A minibinder against a putative Halomonas acyltransferase

The target is the putative 2-acylglycerophosphoethanolamine acyltransferase / acyl-acyl carrier protein synthetase of Halomonas sp. SpR1, possibly a single domain of it.

Target sequence: MPILGTAIMIVDPKTFKELKQGEDGMILIAGVQVMKGYLNNQEKTDEVIKEIDGKRWYITGDKGHVDEDGFVTIVDRYSRFAKIGGEMVSLGLVEQEITKLMSENDHFCVTSIPDNKKGEKIILLLDGEKELETLKEEIKELGMNPLFIPSSYFKVDEVPKLGSGKADFNGAKRVALELVG

Starting binder, 93 residues: GPPTRQQQSPEKAIRLVLSLLNQRGADNPEVRGIVDAAERAFRQRDKAEIRRQADAQDPKVADYAARHSDEREGRYFAFVMGLLIAELLRLAQ

Here is the predicted structure of the unmutated complex.
């Protein structure tokens, strides 16, 4: 019964291995609220939990470090995560890898939607001249983690954007849900 | 260097979760309303007021969670606001 309050840990976002004090990485939080889950969606709550050394840690998606006095500094936000087949996958890292295949005339994003068998699956939306079948072959040849490979690819008229011009992840998820049907 | 796994005092935990909420919730008026009330009480360092605000905001966090549980961003805010409430109550003990 050791944790009555909040504990933190900073981990590498790819491996979930603990980093050293002062290093920037993914902020994980453990505590009473992490164990409770949410009132009407326990399964969705569990999507952002990683078990490490027998404890349940909430994956914040935020980047930061802890200093020698135990204060946490938040320096950035990692892109979104999806839980696929029990593994946490950073959609931002997936986008980073796929960006290598794109030209100036191609825009894309990846998002995740529910999947009955694996929990979530990755959907790629492409806005541009590149052909989907060509992109699929190029992605397979990148040699990335098989969990990073999108399950479905769709051509769209325009990848959703916020008013600022930044990616609209919630809009992309909405579009992906409509396309998958 | 030393490992990063650390138990957080209530004050440190509250500072962390307020920082998260203030950064990611800047454009969410409902989150702002809950967070600003709680942050104001925390900054006053009055345990009775902290307890009163934690109790007042808790049902609003629960209602937010119920209405936004289908969205990952909504679950994020509900979870982190829930931590805020729990740590405010711990601080007010």
């Amino acid at each position: 019964m050791p944790i009555l309050g909040t504990a933190i840990m900073i981990v590498d976002p790819k491996t979930f291995k603990e980093l050293k004090q002062g290093e920037d990485g993914m902020i994980l939080i453990a505590g009473v609220q992490v164990m409770k889950g949410y009132l009407n969606n326990q399964e969705k709550t569990d999507e952002v939990i990683k078990e490490i050394d027998g404890k349940r840690w909430y994956i914040t998606g935020d980047k930061g470090h802890v200093d020698e006095d135990g204060f946490v500094t938040i320096v950035d936000r990692y892109s979104r995560f999806a839980k696929i087949g029990g593994e946490m996958v950073s959609l931002g890292l997936v986008e980073q890898e796929i960006t290598k295949l794109m030209s100036e005339n191609d825009h894309f994003c990846v998002t995740s939607i529910p999947d009955n068998k694996k929990g979530e699956k990755i959907i790629l939306l492409l806005d541009g001249e590149k052909e989907l079948e060509t992109l699929k072959e190029e992605i397979k040849e990148l040699g990335m983690n098989p969990l990073f490979i999108p399950s479905s690819y769709f051509k769209v008229d325009e990848v959703p954007k916020l008013g600022s011009g930044k990616a609209d992840f919630n809009g992309a998820k909405r579009v992906a849900l409509e396309l998958v049907g | 260097g030393p490992p990063t796994r650390q138990q957080q005092s209530p004050e440190k935990a509250i500072r962390l979760v307020l920082s998260l909420l203030n950064q990611r919730g800047a454009d969410n008026p409902e989150v702002r309303g809950i967070v600003d009330a709680a942050e104001r009480a925390f900054r006053q360092r009055d345990k009775a007021e902290i307890r009163r605000q934690a109790d007042a905001q808790d049902p609003k966090v629960a209602d937010y969670a119920a209405r936004h549980s289908d969205e990952r961003e909504g679950r994020y805010f509900a979870f982190v606001m829930g931590l805020l409430i729990a740590e405010l109550l711990r601080l007010a003990q």

The site combines strands, loops and short helices. The binder's N-terminal loop runs along target residues 6 to 10 and reaches Glu18 through Gln21. Binder helix 1 crosses target Val72, Ile74 and Asp62, while helix 4 lies over target Ile29, Val34 and Tyr58 and extends to Lys44 and Glu47.

All structures and binding effects here are computed estimates, not measurements. Each mutant is compared with the baseline, the best design up to that point, and mutations are always in the binder.

Mutant 1. On this prediction, Thr4Ile would make binding weaker. In the binder's N-terminal loop, Thr4 hydrogen-bonds to target Glu18 and the backbone of Ile10 and Leu19, and packs against Ile10, Lys20 and Val66. Isoleucine only grazes this region, and binder Pro2 loses its hold on target Gln21. A larger side chain without a hydroxyl probably cannot settle among these polar groups. The baseline is unchanged.

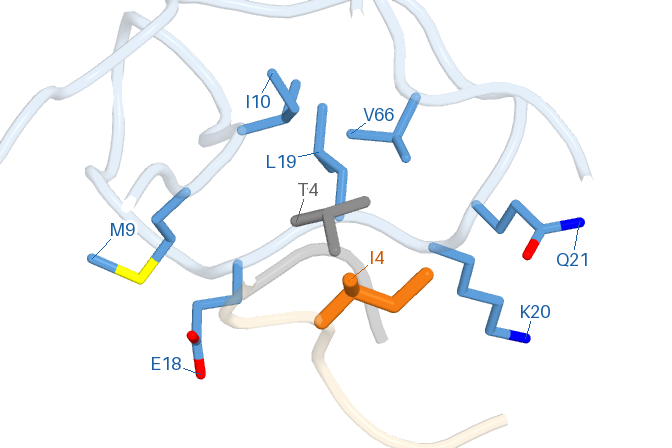
Thr4Ile near target Ile10, Glu18 and Leu19, with the old side chain in gray, the new one in orange and target residues in blue. Only one of the repeated predictions is pictured each time, with dashes for its possible hydrogen bonds; the description keeps to bonds found in a majority of the models.

Mutant 2. Pro3Ile rates as a predicted loss for binding. Pro3 makes little contact, whereas isoleucine packs against target Gln21 and Glu68. However, binder Pro2 leaves target Gln21, and binder Thr4 loses its hydrogen bond to the target Ile10 backbone. Proline's rigid ring may serve mainly to position its neighbors, and it is retained.

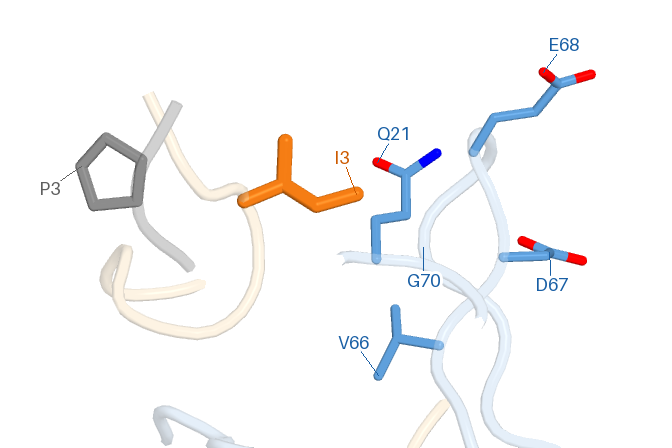
Pro3Ile near target Gln21 and Glu68, with the old binder overlaid on the new pose.

Mutant 3. If Pro2Tyr is introduced, binding is expected to weaken. Pro2 packs on target Gln21 and pairs with it backbone to backbone, while tyrosine merely brushes target Asp53. Binder Thr4 also loses contacts with target Ile10 and Glu18, suggesting that the bulky substitution unseats the start of the loop. The mutation is dropped.

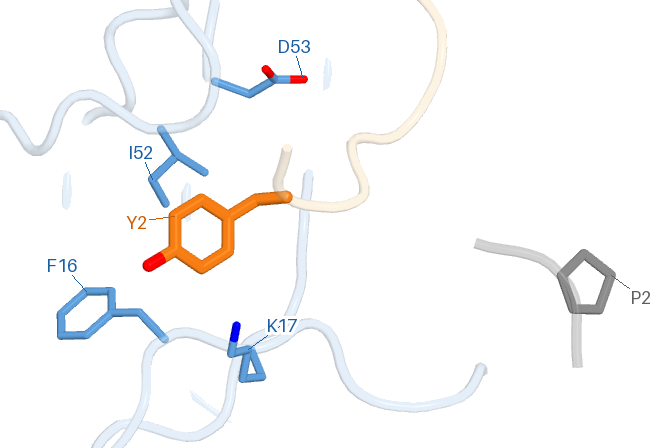
Pro2Tyr near target Ile52 and Asp53, with the old binder superposed on the new pose.

Mutant 4. Leu83Tyr is modeled next, and it appears to leave binding about the same. Leu83, in binder helix 4, rests on target Ile29 and Gln33. Tyrosine keeps these partners, adds target Ala30, Val34 and Tyr58, and hydrogen-bonds to the Ile29 backbone. Meanwhile binder Tyr76 stops packing on target Tyr58, so gains and losses may cancel. Leucine stays.

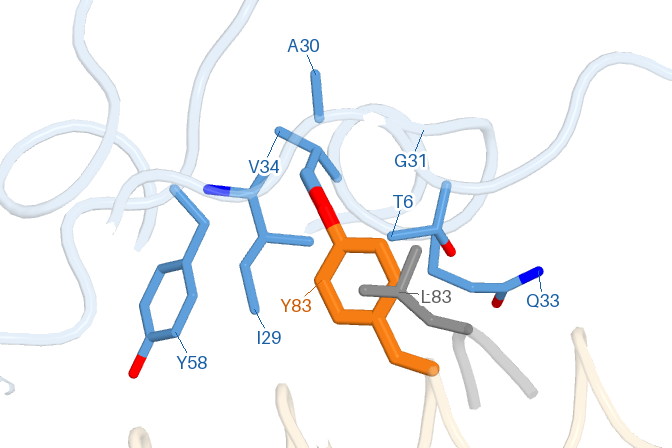
Leu83Tyr with target Ile29, Gln33, Val34 and Tyr58.

Mutant 5. By this prediction, Arg75Ile would strengthen binding. Arg75, in binder helix 4, forms a salt bridge with target Glu47 but also packs against the positively charged target Lys44. Isoleucine gives up the salt bridge and keeps the packing with no charge of its own. Relief of repulsion plausibly outweighs the lost ion pair. This mutant becomes the baseline.

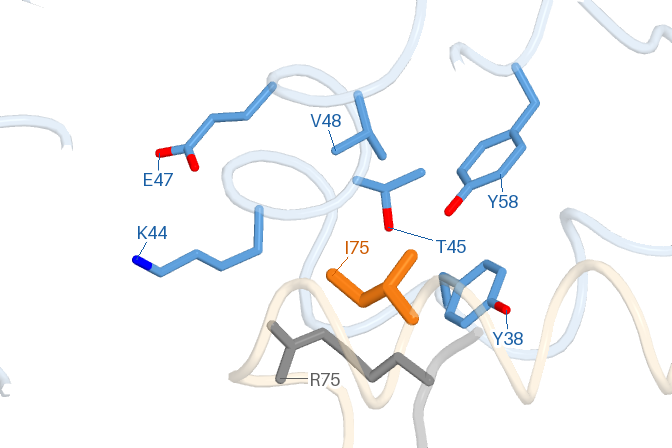
Arg75Ile with target Lys44 and Glu47.

Mutant 6. Arg5Pro counts as a predicted setback for binding. Binder Arg5 lies on target Met9 and Trp57, forms a salt bridge with Asp53, and bonds through its backbone to Glu18. Proline, which lacks the reach, the charge and a backbone NH, holds no stable contact. The links from binder Pro2 to target Gln21 and from binder Thr4 to the target Ile10 backbone also break. The mutation is not kept.

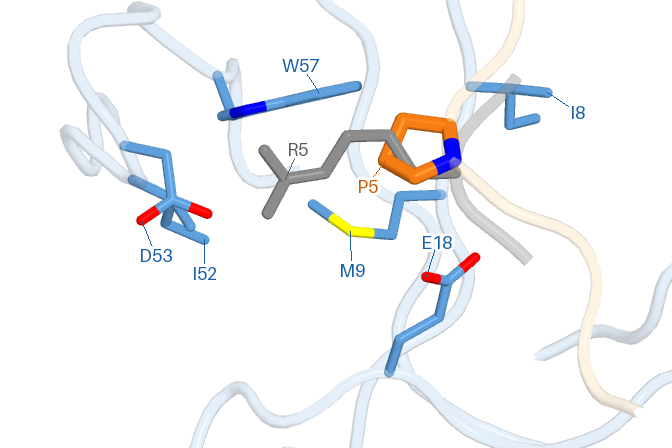
Pro in place of binder Arg5 (Arg5Pro), near target Met9, Glu18, Asp53 and Trp57.

Mutant 7. With Thr4Ser introduced, binding is expected to stay about the same. Serine no longer packs on target Lys20 and Val66, but still hydrogen-bonds to the backbone of Ile10 and Leu19. Together with Thr4Ile, this suggests that a small hydroxyl-bearing side chain matters more here than nonpolar bulk. The baseline keeps threonine.

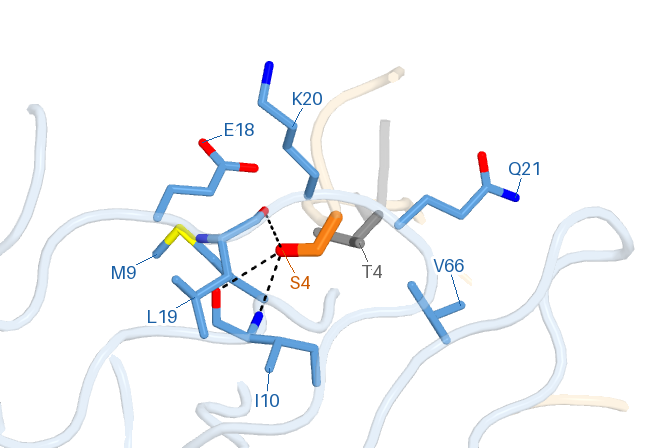
Thr4Ser with target Ile10, Leu19, Lys20 and Val66.

Mutant 8. The model of Arg5Ile points to impaired binding. Isoleucine packs on target Lys55 and Trp57 but loses arginine's contacts with Met9, Glu18 and Asp53. Binder Pro2 and Thr4 suffer the same losses as with Arg5Pro. Proline's backbone restriction is therefore unlikely to be the whole explanation, and the position seems to need arginine's length or charge. Arg5 remains.

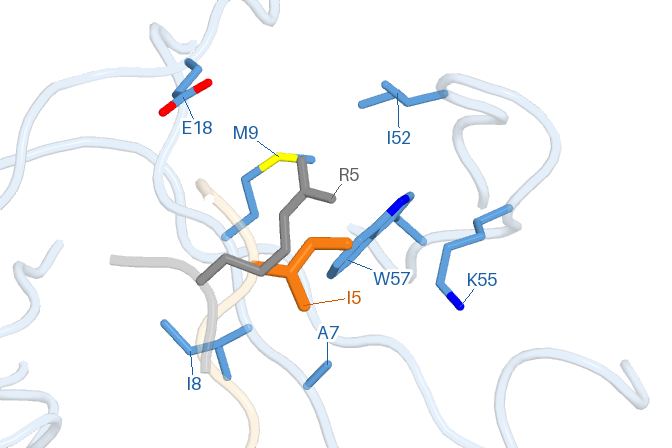
Arg5Ile with target Met9, Glu18, Lys55 and Trp57.

Mutant 9. As predicted, the effect of Asp70Thr on binding would be negligible. Asp70, in the binder loop before helix 4, hydrogen-bonds to target Asn41, while threonine only skims Asn41 and Lys44. The bond probably contributes little, as is common where water can replace a polar partner. The baseline stands.

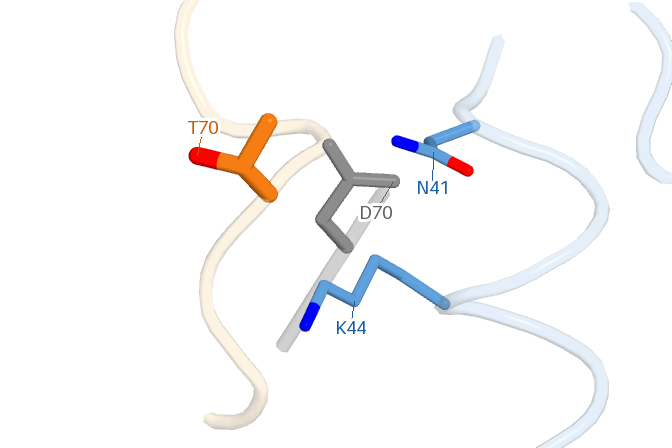
Asp70Thr near target Asn41 and Lys44.

Mutant 10. Gln8Phe is a predicted loser for binding. Phenylalanine preserves the binder loop's backbone pairing with target Thr6 and its packing on Ile8, and adds Val72. It cannot make glutamine's hydrogen bond to the target Gly70 backbone, and binder Lys12 stops packing on target Gly70 and Phe71. The added hydrophobic contact apparently does not repay these losses, and Gln8 is retained.

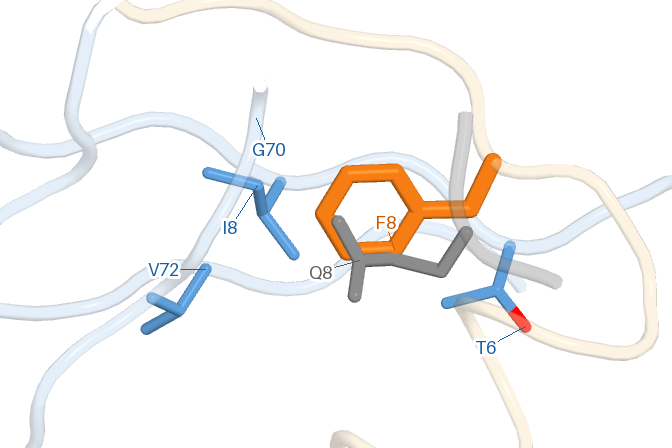
Gln8Phe with target Thr6, Ile8, Gly70 and Val72.

Mutant 11. If Asp27Glu is made, predicted binding hardly changes. Neither residue has a stable target contact from this binder loop, and the charge is conserved. Binder Arg72 loses a salt bridge with target Glu120 at no evident cost. The mutation is not carried forward.

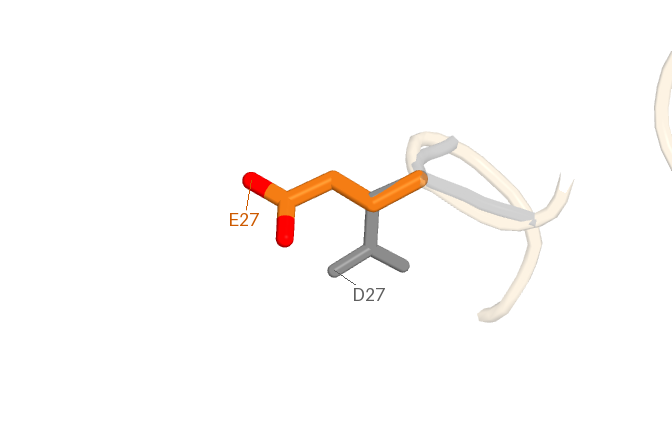
Asp27Glu with the old binder overlaid on the new pose and no target residue near enough to draw.

Mutant 12. The modeled mutation is Ala86Asn, and it appears to enhance binding. Ala86, in binder helix 4, packs on target Gln33. Asparagine instead packs on target Val34 and hydrogen-bonds to the backbone of Leu4, while binder Gln93 gains contact with target Ile3. The amide probably helps fasten this end of the helix to the target's N-terminal loop. The baseline now carries Arg75Ile and Ala86Asn.

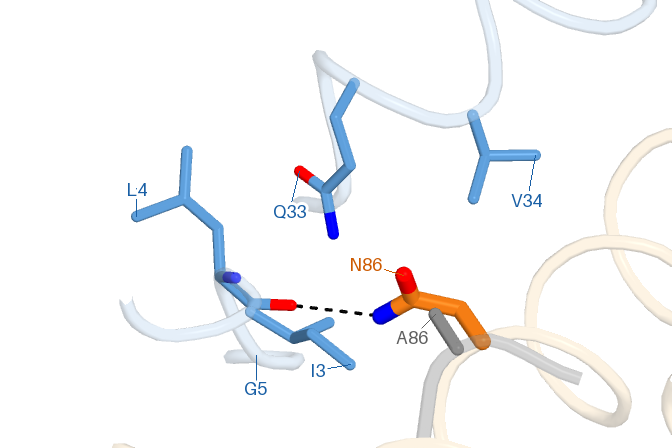
Ala86Asn with target Ile3, Leu4, Gln33 and Val34.

Mutant 13. According to the prediction, Leu89Phe would weaken binding. Both residues, late in binder helix 4, make only glancing contact with target Ile3, so local contacts do not explain the result. Further along the helix, binder Arg72, Phe79 and Leu83 lose packing on target Val48, Ile29 and Val34, respectively, which may reflect a small shift. Leu89 is kept.

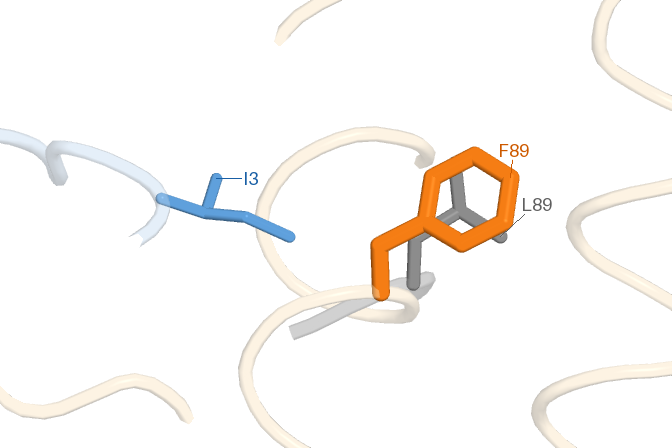
Leu89Phe beside target Ile3.

Mutant 14. Leu83Met ranks as unfavorable for predicted binding. In this baseline, binder Leu83 packs on target Ile29 and Val34. Methionine keeps Ile29 but trades Val34 for Thr6. Since the tolerated tyrosine also reaches Val34, covering that residue may matter more than exact side-chain shape, although tyrosine was tested on an earlier baseline. The mutation is discarded.

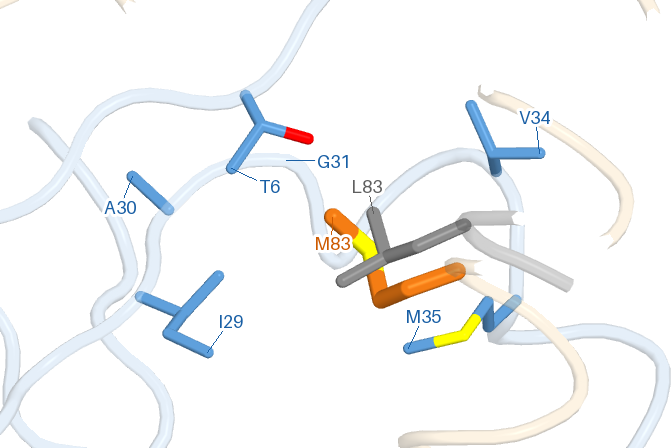
Leu83Met with target Thr6, Ile29 and Val34.

Mutant 15. If Arg24Lys is introduced, binding is expected to weaken greatly. Like Arg24 in binder helix 1, lysine forms a salt bridge with target Asp62, hydrogen-bonds to the Thr60 backbone and sits near the like charge of Arg77. It does not pack on Arg77, however, and binder Tyr76 loses its contacts with target Thr60 and Asp62. Arginine's flat guanidinium group may organize this cluster in a way that charge alone cannot. Arg24 stays.

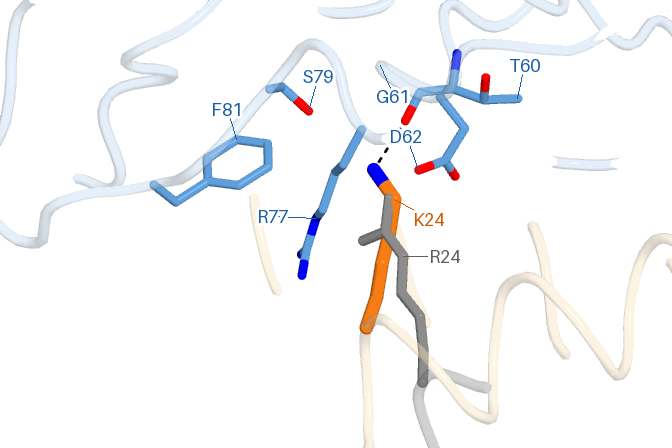
Arg24Lys with target Thr60, Asp62 and Arg77.

Mutant 16. In the model, Arg72Trp appears to impair binding severely. Arg72, in binder helix 4, forms a salt bridge with target Glu47 and packs on Val48. Tryptophan finds no lasting contact, and the binder's pose shifts, separating binder Ile75 from target Lys44 and binder Asp58 from target Tyr38. Arg72 probably anchors this edge, perhaps especially once Arg75 no longer pairs with target Glu47. The mutation is rejected.

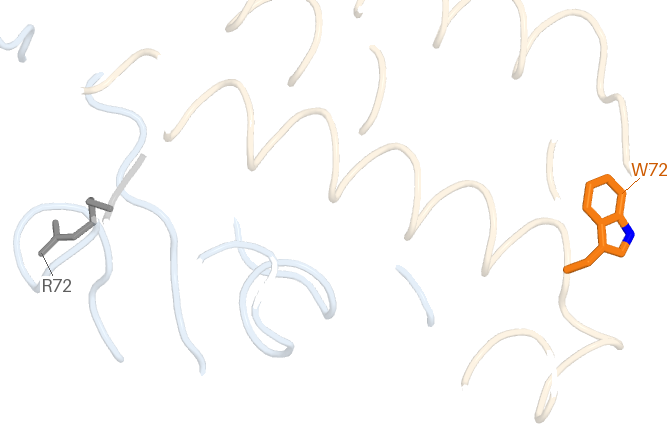
Arg72Trp with the old binder superposed on the new pose and no target residue within drawing range.

The best design overall is mutant 12, which combines Arg75Ile and Ala86Asn. Its predicted binding is far better than that of the starting binder, and its interface is modeled with confidence.

Final sequence: GPPTRQQQSPEKAIRLVLSLLNQRGADNPEVRGIVDAAERAFRQRDKAEIRRQADAQDPKVADYAARHSDEREGIYFAFVMGLLINELLRLAQ

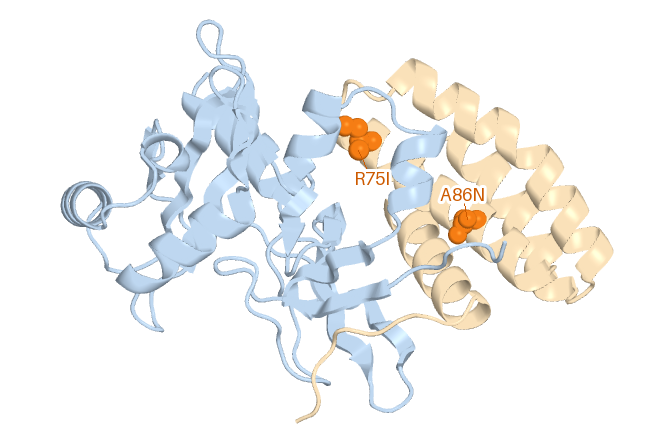
The final complex, with the target in pale blue, the binder in pale orange and the side chains changed by Arg75Ile and Ala86Asn as orange spheres.

For this target, the predictions most strongly favor keeping arginine at binder position 24, against target Asp62 and Arg77, and at 72, against target Glu47. They also favor an N-terminal loop with prolines at 2 and 3, threonine or serine at 4, arginine at 5 and glutamine at 8. Along binder helix 4, they prefer uncharged isoleucine at 75 beside target Lys44, leucine or tyrosine at 83 over target Ile29 and Val34, and asparagine at 86 to reach the target Leu4 backbone. Binder Leu16, Leu20, Tyr76 and Phe79 supply further packing but are not varied here, while positions 27 and 70 tolerate the substitutions tried.

The predictions argue against replacing the loop's prolines or polar anchors with hydrophobic side chains, placing a positive charge at binder position 75, or using methionine at 83 or phenylalanine at 89. They also warn against treating lysine as equivalent to binder Arg24, or giving up Arg72 for a bulky aromatic ring.